# Design review: an antibody Fv against an L7Ae-like ribosomal protein

The target was the 50S ribosomal protein L7Ae-like protein from Bacillota, or possibly one domain of it. The site covered several strands, with neighboring helices and loops, and mixed charged side chains with hydrophobic ones.

Target sequence: MAVHENKVIGLKQTVKAIKQNRAKLVYVAEDANSSLTGPVVEICNKKEIDVEYVKTSRELGLLNGISVCAAVVCILK

Starting Fv: VH: QVQLVQSGAEVKKPGSSVKVSCKASGGNVFYRLISWVRQAPGQGLEYLGWIMAVFGEAKYNEKFKGRVTITADKSTSTAYMELSSLRSEDTAVYYCARIVIGPGPHDGGYYWGQGTMVTVSS VL: DVVMTQSPLSLPVTLGQPASISCRSSQSVVNSNGNNRLYWFQQRPGQSPRRLIYKASNRDSGVPDRFSGSGSGTDFTLKISRVEAEDVGVYYCMQDVSDPATFGQGTKLEIK

Computed backbone of the complex, before any changes:
């Protein structure tokens, strides 16, 4: 079983968490559309929030217990 | 800059097990994709497996079928690789490494630990 | 497993001259986003490996611009435009498009 962590899934929820200073670490799928994920990575860089890459958006979705692809997942403080 | 620091060299007898530790100087390896790679003396690099402990996932090179176990401990910020049923062919330097597909924003690190020599001899 | 084949395995080079190392994969290393999941590592004598290149052609921070990577699909090249004494070591290509990640055999670069 996956270890339970407070998290949000997806671009919109991740950006919200970042702006609210609730983001601890952001996982980004390397195969996701960079026009969508690039701005998130840039915001993380400016706010010194760690980014970790996962190989595929399918894998990122599966690792977080959803049946669809996930471009980003944010671990909360 | 984050560094991976590994446990010290070990001398082991055939049939025993070894557990190598790997700790980041900053941050917590529990949240990172940590790979394990080995290099027998005078030879090339061989991939053992990886862990992303935050998601409860580890994957192994099937060559080692059941002999390798990769774990991480959140409270101590330490990753471990355990290799069981040791043989003389397992004599190698064992590395933990962050294999990051692209550059992380401020983390900067595509680091290999300093390596842990494991010698298996009678 | 994806087999990575390097050539040459031994590369003696005169200081200041170019060097070129080839890496060929048994199947495409291109992911669904079109990225080549191909890396180059340098291992100096007695040291841990160091990543030089990711996604076939992108240099890591701090890697001299005399190192360049090129290629796509199954055929890749690492070039050193002017070899320096500090470049002595073994160079490995690696793919991570398929598990397990696999390395080439290594190319030992020596100054002759």

HC and LC denote the binder's heavy and light chains, each numbered sequentially. All structures and effects on binding described here came from computational prediction, not from laboratory measurement. Each step was made on the baseline, meaning the best design up to that point.

## Step 1: HC Arg98Tyr

HC Arg98, in CDR-H3, formed a salt bridge with target Glu52 on one of the strands. Against the baseline, the Arg98Tyr variant was predicted to lose on affinity and was set aside. It could not be placed reliably on the target, but tyrosine has no positive charge to offer the glutamate, which probably explained the loss.

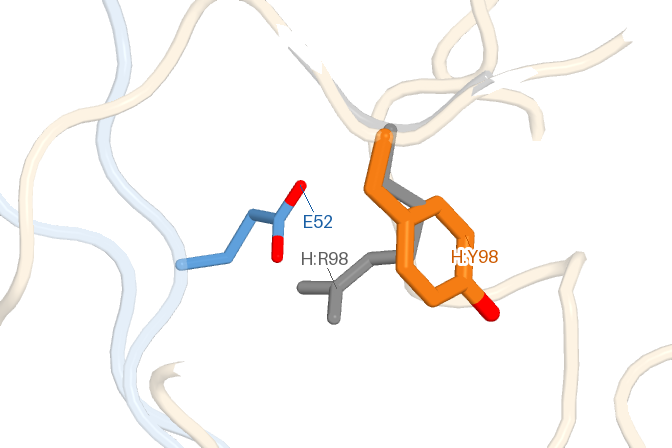
HC Arg98Tyr is overlaid on the earlier design's pose, with the old side chain gray, the new one orange and target Glu52 blue. Dashes in these pictures mark polar contacts in a single prediction; only those that persist from model to model count as bonds in the text.

## Step 2: LC Arg37Phe

LC Arg37, in CDR-L1, rested against target Lys55. Arg37Phe probably made little difference to modelled binding, so the baseline stood. The ring lay against target Glu30 and Lys55, and LC Asp96 gained a salt bridge to that lysine. Losses elsewhere may have offset this: LC Ser32 gave up its hydrogen bond to target Asp31, and HC Pro105 left target Asn45.

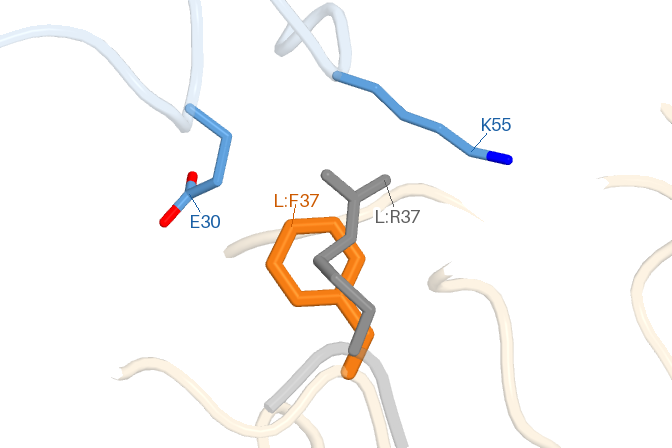
LC Arg37Phe is shown with target Glu30 and Lys55.

## Step 3: HC Tyr31Glu + HC Gly56Asn + HC Ile101Asp

HC Tyr31, in CDR-H1, hydrogen-bonded to target Glu5 and Lys24, touched target Leu25 and made a backbone hydrogen bond to target Tyr27. HC Gly56, in CDR-H2, only grazed the target's N-terminus, while HC Ile101, in CDR-H3, packed against target Glu30, Tyr53 and Lys55.

With these edits, predicted binding dropped sharply, and none was kept. No dependable pose emerged. An aspartate near target Glu30 could have been repulsive, but the contributions could not be separated.

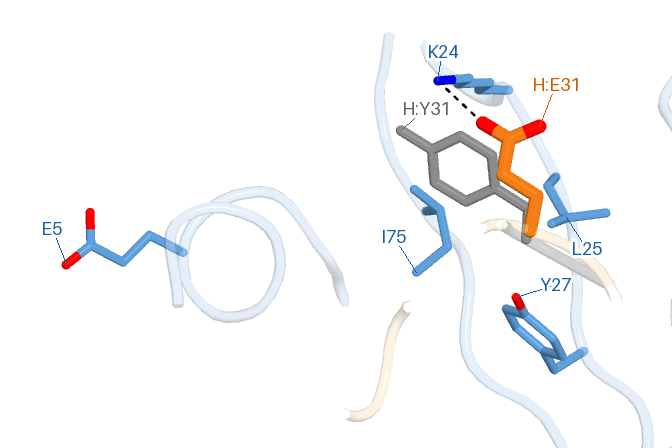
HC Tyr31Glu is shown with target Glu5, Lys24, Leu25, Tyr27 and Ile75.

## Step 4: HC Arg32Thr

HC Arg32, in CDR-H1, formed salt bridges with target Asp50 and Glu52. The Arg32Thr variant lost heavily to the baseline on computed affinity and was discarded. Its placement was uncertain, though a short, neutral threonine presumably could not span these carboxylates as arginine had.

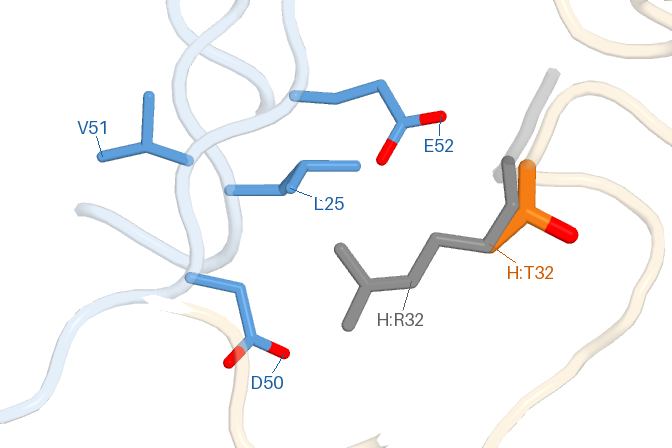
HC Arg32Thr appears beside target Leu25, Asp50, Val51 and Glu52.

## Step 5: HC Arg32Leu

This edit put a hydrophobic side chain in place of the same arginine, opposite target Asp50 and Glu52. Arg32Leu was predicted to impair binding severely, so arginine stayed. There was again no trustworthy pose. The result suggested that nonpolar bulk was no substitute for charge and hydrogen bonding at this acidic patch.

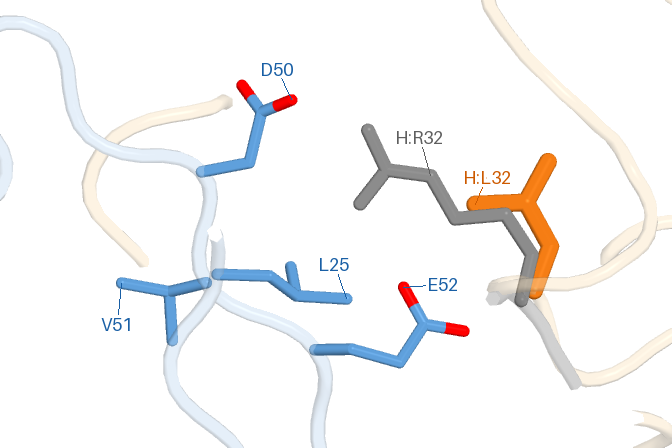
HC Arg32Leu appears beside target Leu25, Asp50, Val51 and Glu52.

## Step 6: HC His106Lys

HC His106, in CDR-H3, lay against Glu48 in a target loop. Given His106Lys, expected binding rose, and the variant became the baseline. The lysine held no persistent contact with the target, and HC Pro105 lost its packing against target Asn45, so the contacts did not explain the gain. Longer-range attraction to target Glu48 and Asp50 was one possibility.

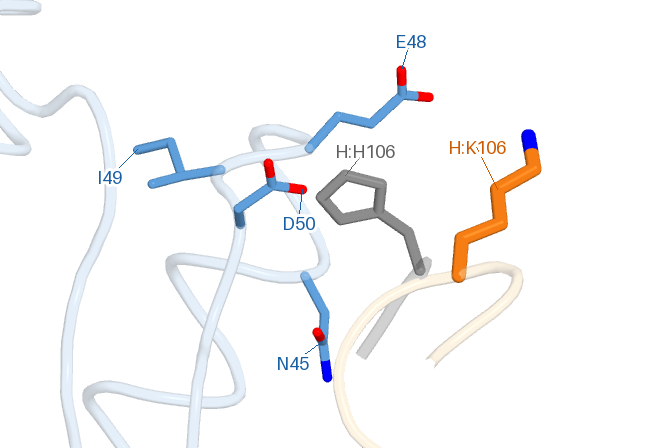
HC His106Lys is drawn with target Asn45, Glu48, Ile49 and Asp50.

## Step 7: LC Asn31Lys

LC Asn31, in CDR-L1, hydrogen-bonded to target Glu30. Against the baseline, the Asn31Lys variant fell far behind on predicted affinity and was dropped. Its binding geometry remained unresolved. Although its charge complemented target Glu30 and Asp31, lysine may have been too long for the space or too close to target Lys55.

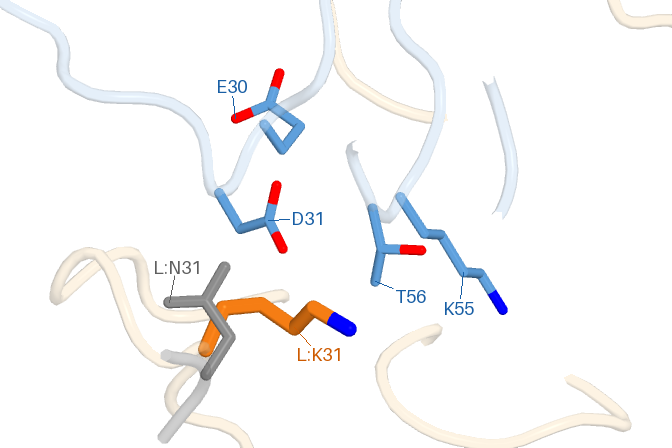
LC Asn31Lys is drawn with target Glu30, Asp31, Lys55 and Thr56.

## Step 8: HC Leu33Lys

HC Leu33, in CDR-H1, made a backbone hydrogen bond to target Glu52. Leu33Lys probably improved binding, as modelled, and was carried forward. The backbone bond persisted, and neighboring HC Arg32 gained packing against target Asp50. The lysine formed no salt bridge itself, so the benefit may have come from a better-seated arginine or from more positive charge near the acidic patch.

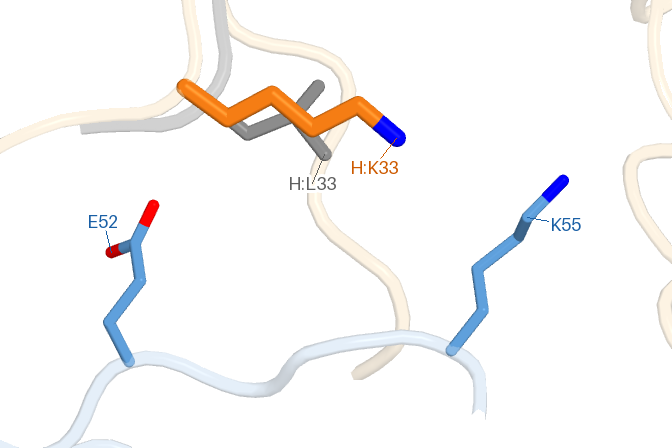
HC Leu33Lys is shown with target Glu52 and Lys55.

## Step 9: HC Tyr31Glu

In this baseline, HC Tyr31 packed against and hydrogen-bonded to target Glu5 and Lys24, while its backbone bonded to target Tyr27. With Tyr31Glu alone, computed binding dropped, and the baseline was unchanged. Glutamate kept the backbone bond and formed a salt bridge with target Lys24, but no longer touched target Glu5. The new ion pair apparently did not repay the loss of the ring and its hydroxyl.

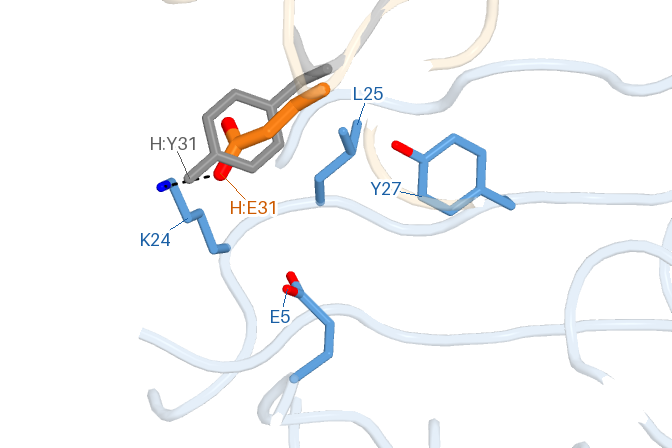
HC Tyr31Glu is shown with target Glu5, Lys24, Leu25 and Tyr27.

## Step 10: HC Tyr31Asp + HC Arg32Lys + HC Phe55Ser

HC Tyr31 engaged target Glu5, Lys24 and Tyr27, and HC Arg32 paired with target Asp50 and Glu52. HC Phe55, in CDR-H2, sat against target Tyr27 and the target's helical residues Leu63 and Asn64.

Together, the edits were expected to impair binding greatly, and all were rejected. The complex could not be modelled with confidence. Serine removed a large hydrophobic surface, aspartate removed another ring, and lysine lacked arginine's broad hydrogen-bonding group. Any of these could have contributed.

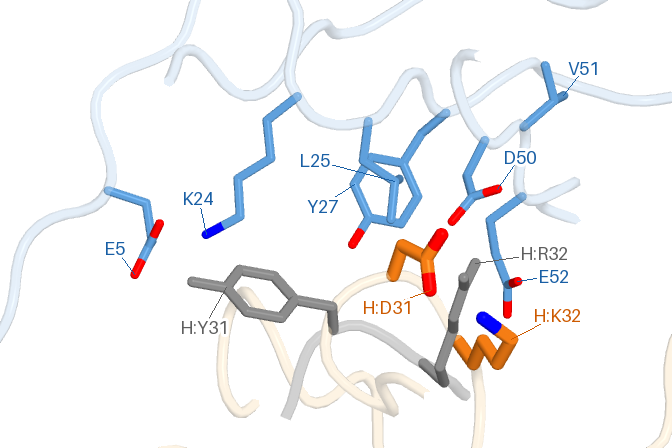
HC Tyr31Asp + HC Arg32Lys are overlaid on the earlier design's pose, near target Glu5, Lys24, Tyr27, Asp50 and Glu52.

## Step 11: HC Tyr31Lys

Here a positive side chain replaced the tyrosine that contacted target Glu5 and Lys24. The Tyr31Lys variant lost to the baseline on modelled affinity and was not retained. The backbone bond to target Tyr27 survived, but the new lysine lay against target Lys24, where like charges probably repelled. LC Asn33 also lost its hydrogen bond to the backbone of target Ala32.

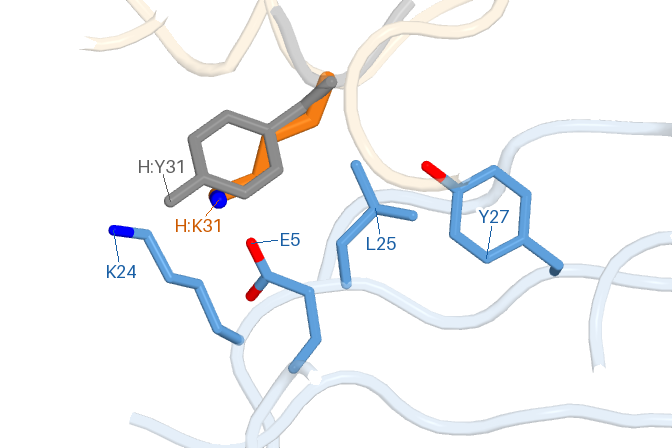
HC Tyr31Lys appears with target Glu5, Lys24, Leu25 and Tyr27.

## Step 12: HC Tyr31Glu + HC Ile101Leu + LC Arg37Tyr

HC Tyr31 still contacted target Glu5, Lys24 and Tyr27, and HC Ile101 packed against target Glu30, Tyr53, Val54 and Lys55. LC Arg37 touched target Lys55 and by now formed a salt bridge with target Glu30. Given these edits, predicted binding rose, and all three entered the baseline.

HC Glu31 paired with target Lys24, and HC Leu101 kept the isoleucine's partners. LC Tyr37 stayed against target Lys55 and hydrogen-bonded to target Glu30, which the phenylalanine of step 2 could not do. Elsewhere, LC Asp96 gained a salt bridge with target Lys55, HC Phe55 reached target Ile75, and HC Met52 shifted from target Tyr27 to Leu63. LC Asn31 and Asn33 lost hydrogen bonds to target Glu30.

Because HC Tyr31Glu alone had been unfavorable, the gain likely depended on one or both companion edits, neither of which was tried alone.

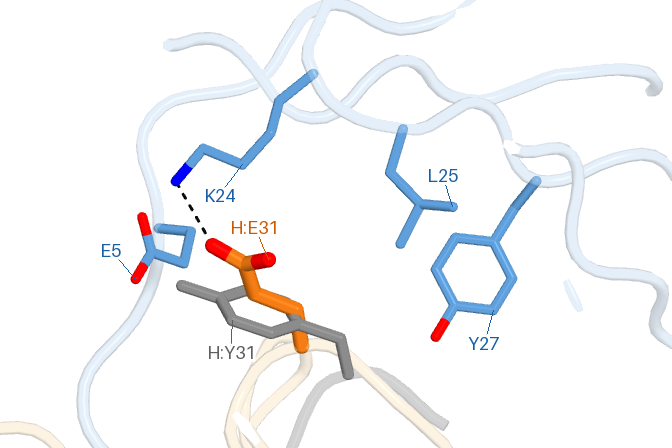
HC Tyr31Glu is drawn with target Glu5, Lys24, Leu25 and Tyr27.

## Step 13: HC Met52Tyr

HC Met52, in CDR-H2, now packed only against target Leu63. Against the baseline, the Met52Tyr variant won on predicted affinity and was adopted. Tyrosine contacted target Tyr27, Val54 and Leu63, probably covering the hydrophobic surface between strands and helix more fully.

Changes elsewhere may also have mattered. HC Asn28 gained hydrogen bonds to target Asp50 and the backbone of target Lys24, while HC Phe30, Val54 and Lys74 lost their contacts with target Glu5.

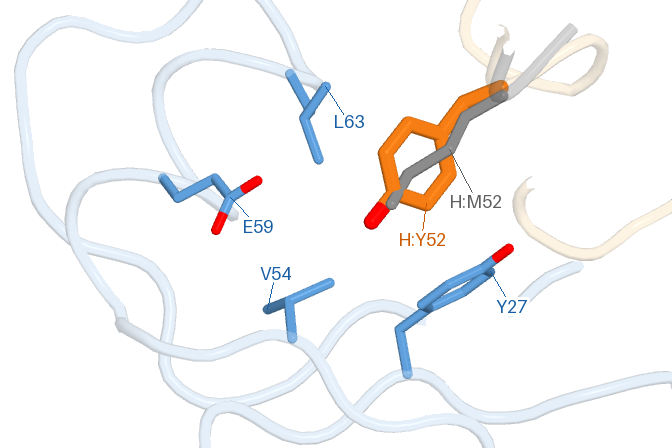
HC Met52Tyr is shown with target Tyr27, Val54, Glu59 and Leu63.

## Step 14: HC Arg32Leu

In the updated interface, HC Arg32 leaned on target Leu25 as well as pairing with target Asp50 and Glu52. Arg32Leu was computed to impair binding severely and was discarded. Leucine only brushed target Leu25, Tyr27 and Glu52, and HC Asn28 lost its recent contacts. The gains since step 5 had apparently not made the arginine's salt bridges dispensable.

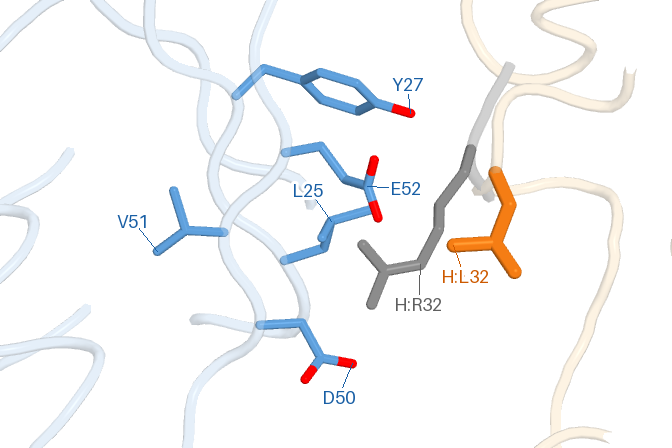
HC Arg32Leu is drawn with target Leu25, Tyr27, Asp50, Val51 and Glu52.

## Step 15: HC Arg98Gly

HC Arg98 still formed its salt bridge with target Glu52. With Arg98Gly, expected binding dropped steeply, and arginine was retained. No reliable pose was obtained. As in step 1, losing the charge pair was the likely cause, and glycine may also have loosened the base of CDR-H3.

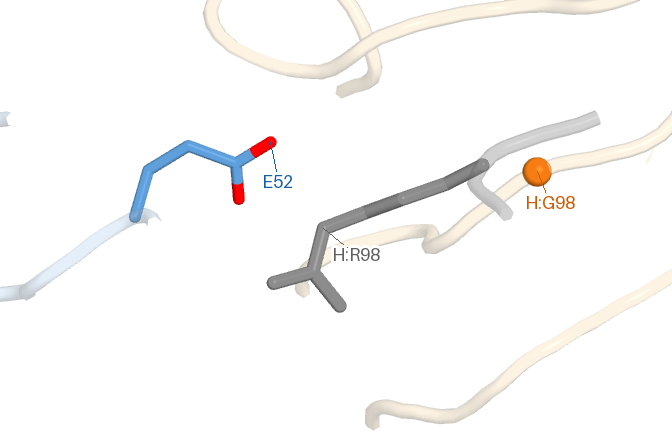
HC Arg98Gly is shown with target Glu52.

## The resulting design

The best design came from step 13, and its predicted binding was far better than that of the starting Fv. It carried HC Tyr31Glu + HC Leu33Lys + HC Met52Tyr + HC Ile101Leu + HC His106Lys + LC Arg37Tyr.

Final Fv: VH: QVQLVQSGAEVKKPGSSVKVSCKASGGNVFERKISWVRQAPGQGLEYLGWIYAVFGEAKYNEKFKGRVTITADKSTSTAYMELSSLRSEDTAVYYCARIVLGPGPKDGGYYWGQGTMVTVSS VL: DVVMTQSPLSLPVTLGQPASISCRSSQSVVNSNGNNYLYWFQQRPGQSPRRLIYKASNRDSGVPDRFSGSGSGTDFTLKISRVEAEDVGVYYCMQDVSDPATFGQGTKLEIK

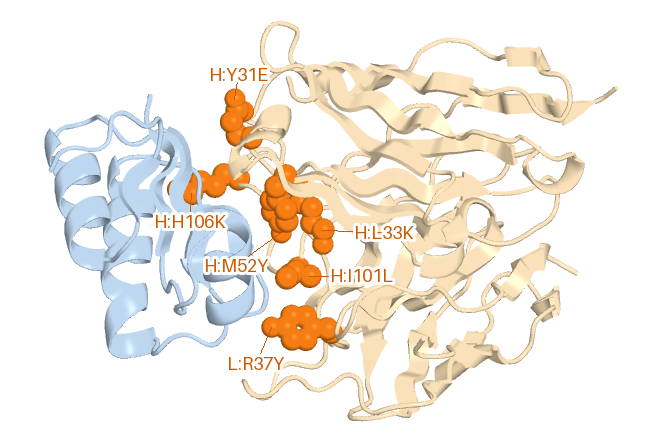
The whole final complex is shown with the target pale blue, the binder pale orange and the side chains that differ from the start as orange spheres.

## What this target wanted from a binder

The predictions most consistently favored arginines at HC 32 and HC 98, facing the acidic patch of target Asp50 and Glu52. They also favored lysines at HC 33 and HC 106, although neither formed a salt bridge. The hydrophobic surface around target Tyr27 and Leu63 suited aromatic residues: HC Tyr52 was supported by a single edit, and HC Phe55 mainly by its extensive packing.

Around target Glu30 and Lys55, the preferred design combined aliphatic packing from HC Leu101, a ring and hydroxyl from LC Tyr37, and complementary charges from LC Lys55 and LC Asp96. At HC 31, tyrosine was preferred over glutamate or lysine as single edits, and glutamate was carried forward only in combination.

The predictions argued against replacing either arginine, placing lysine beside target Lys24, or exchanging LC Asn31 for lysine merely because acidic target residues lay nearby.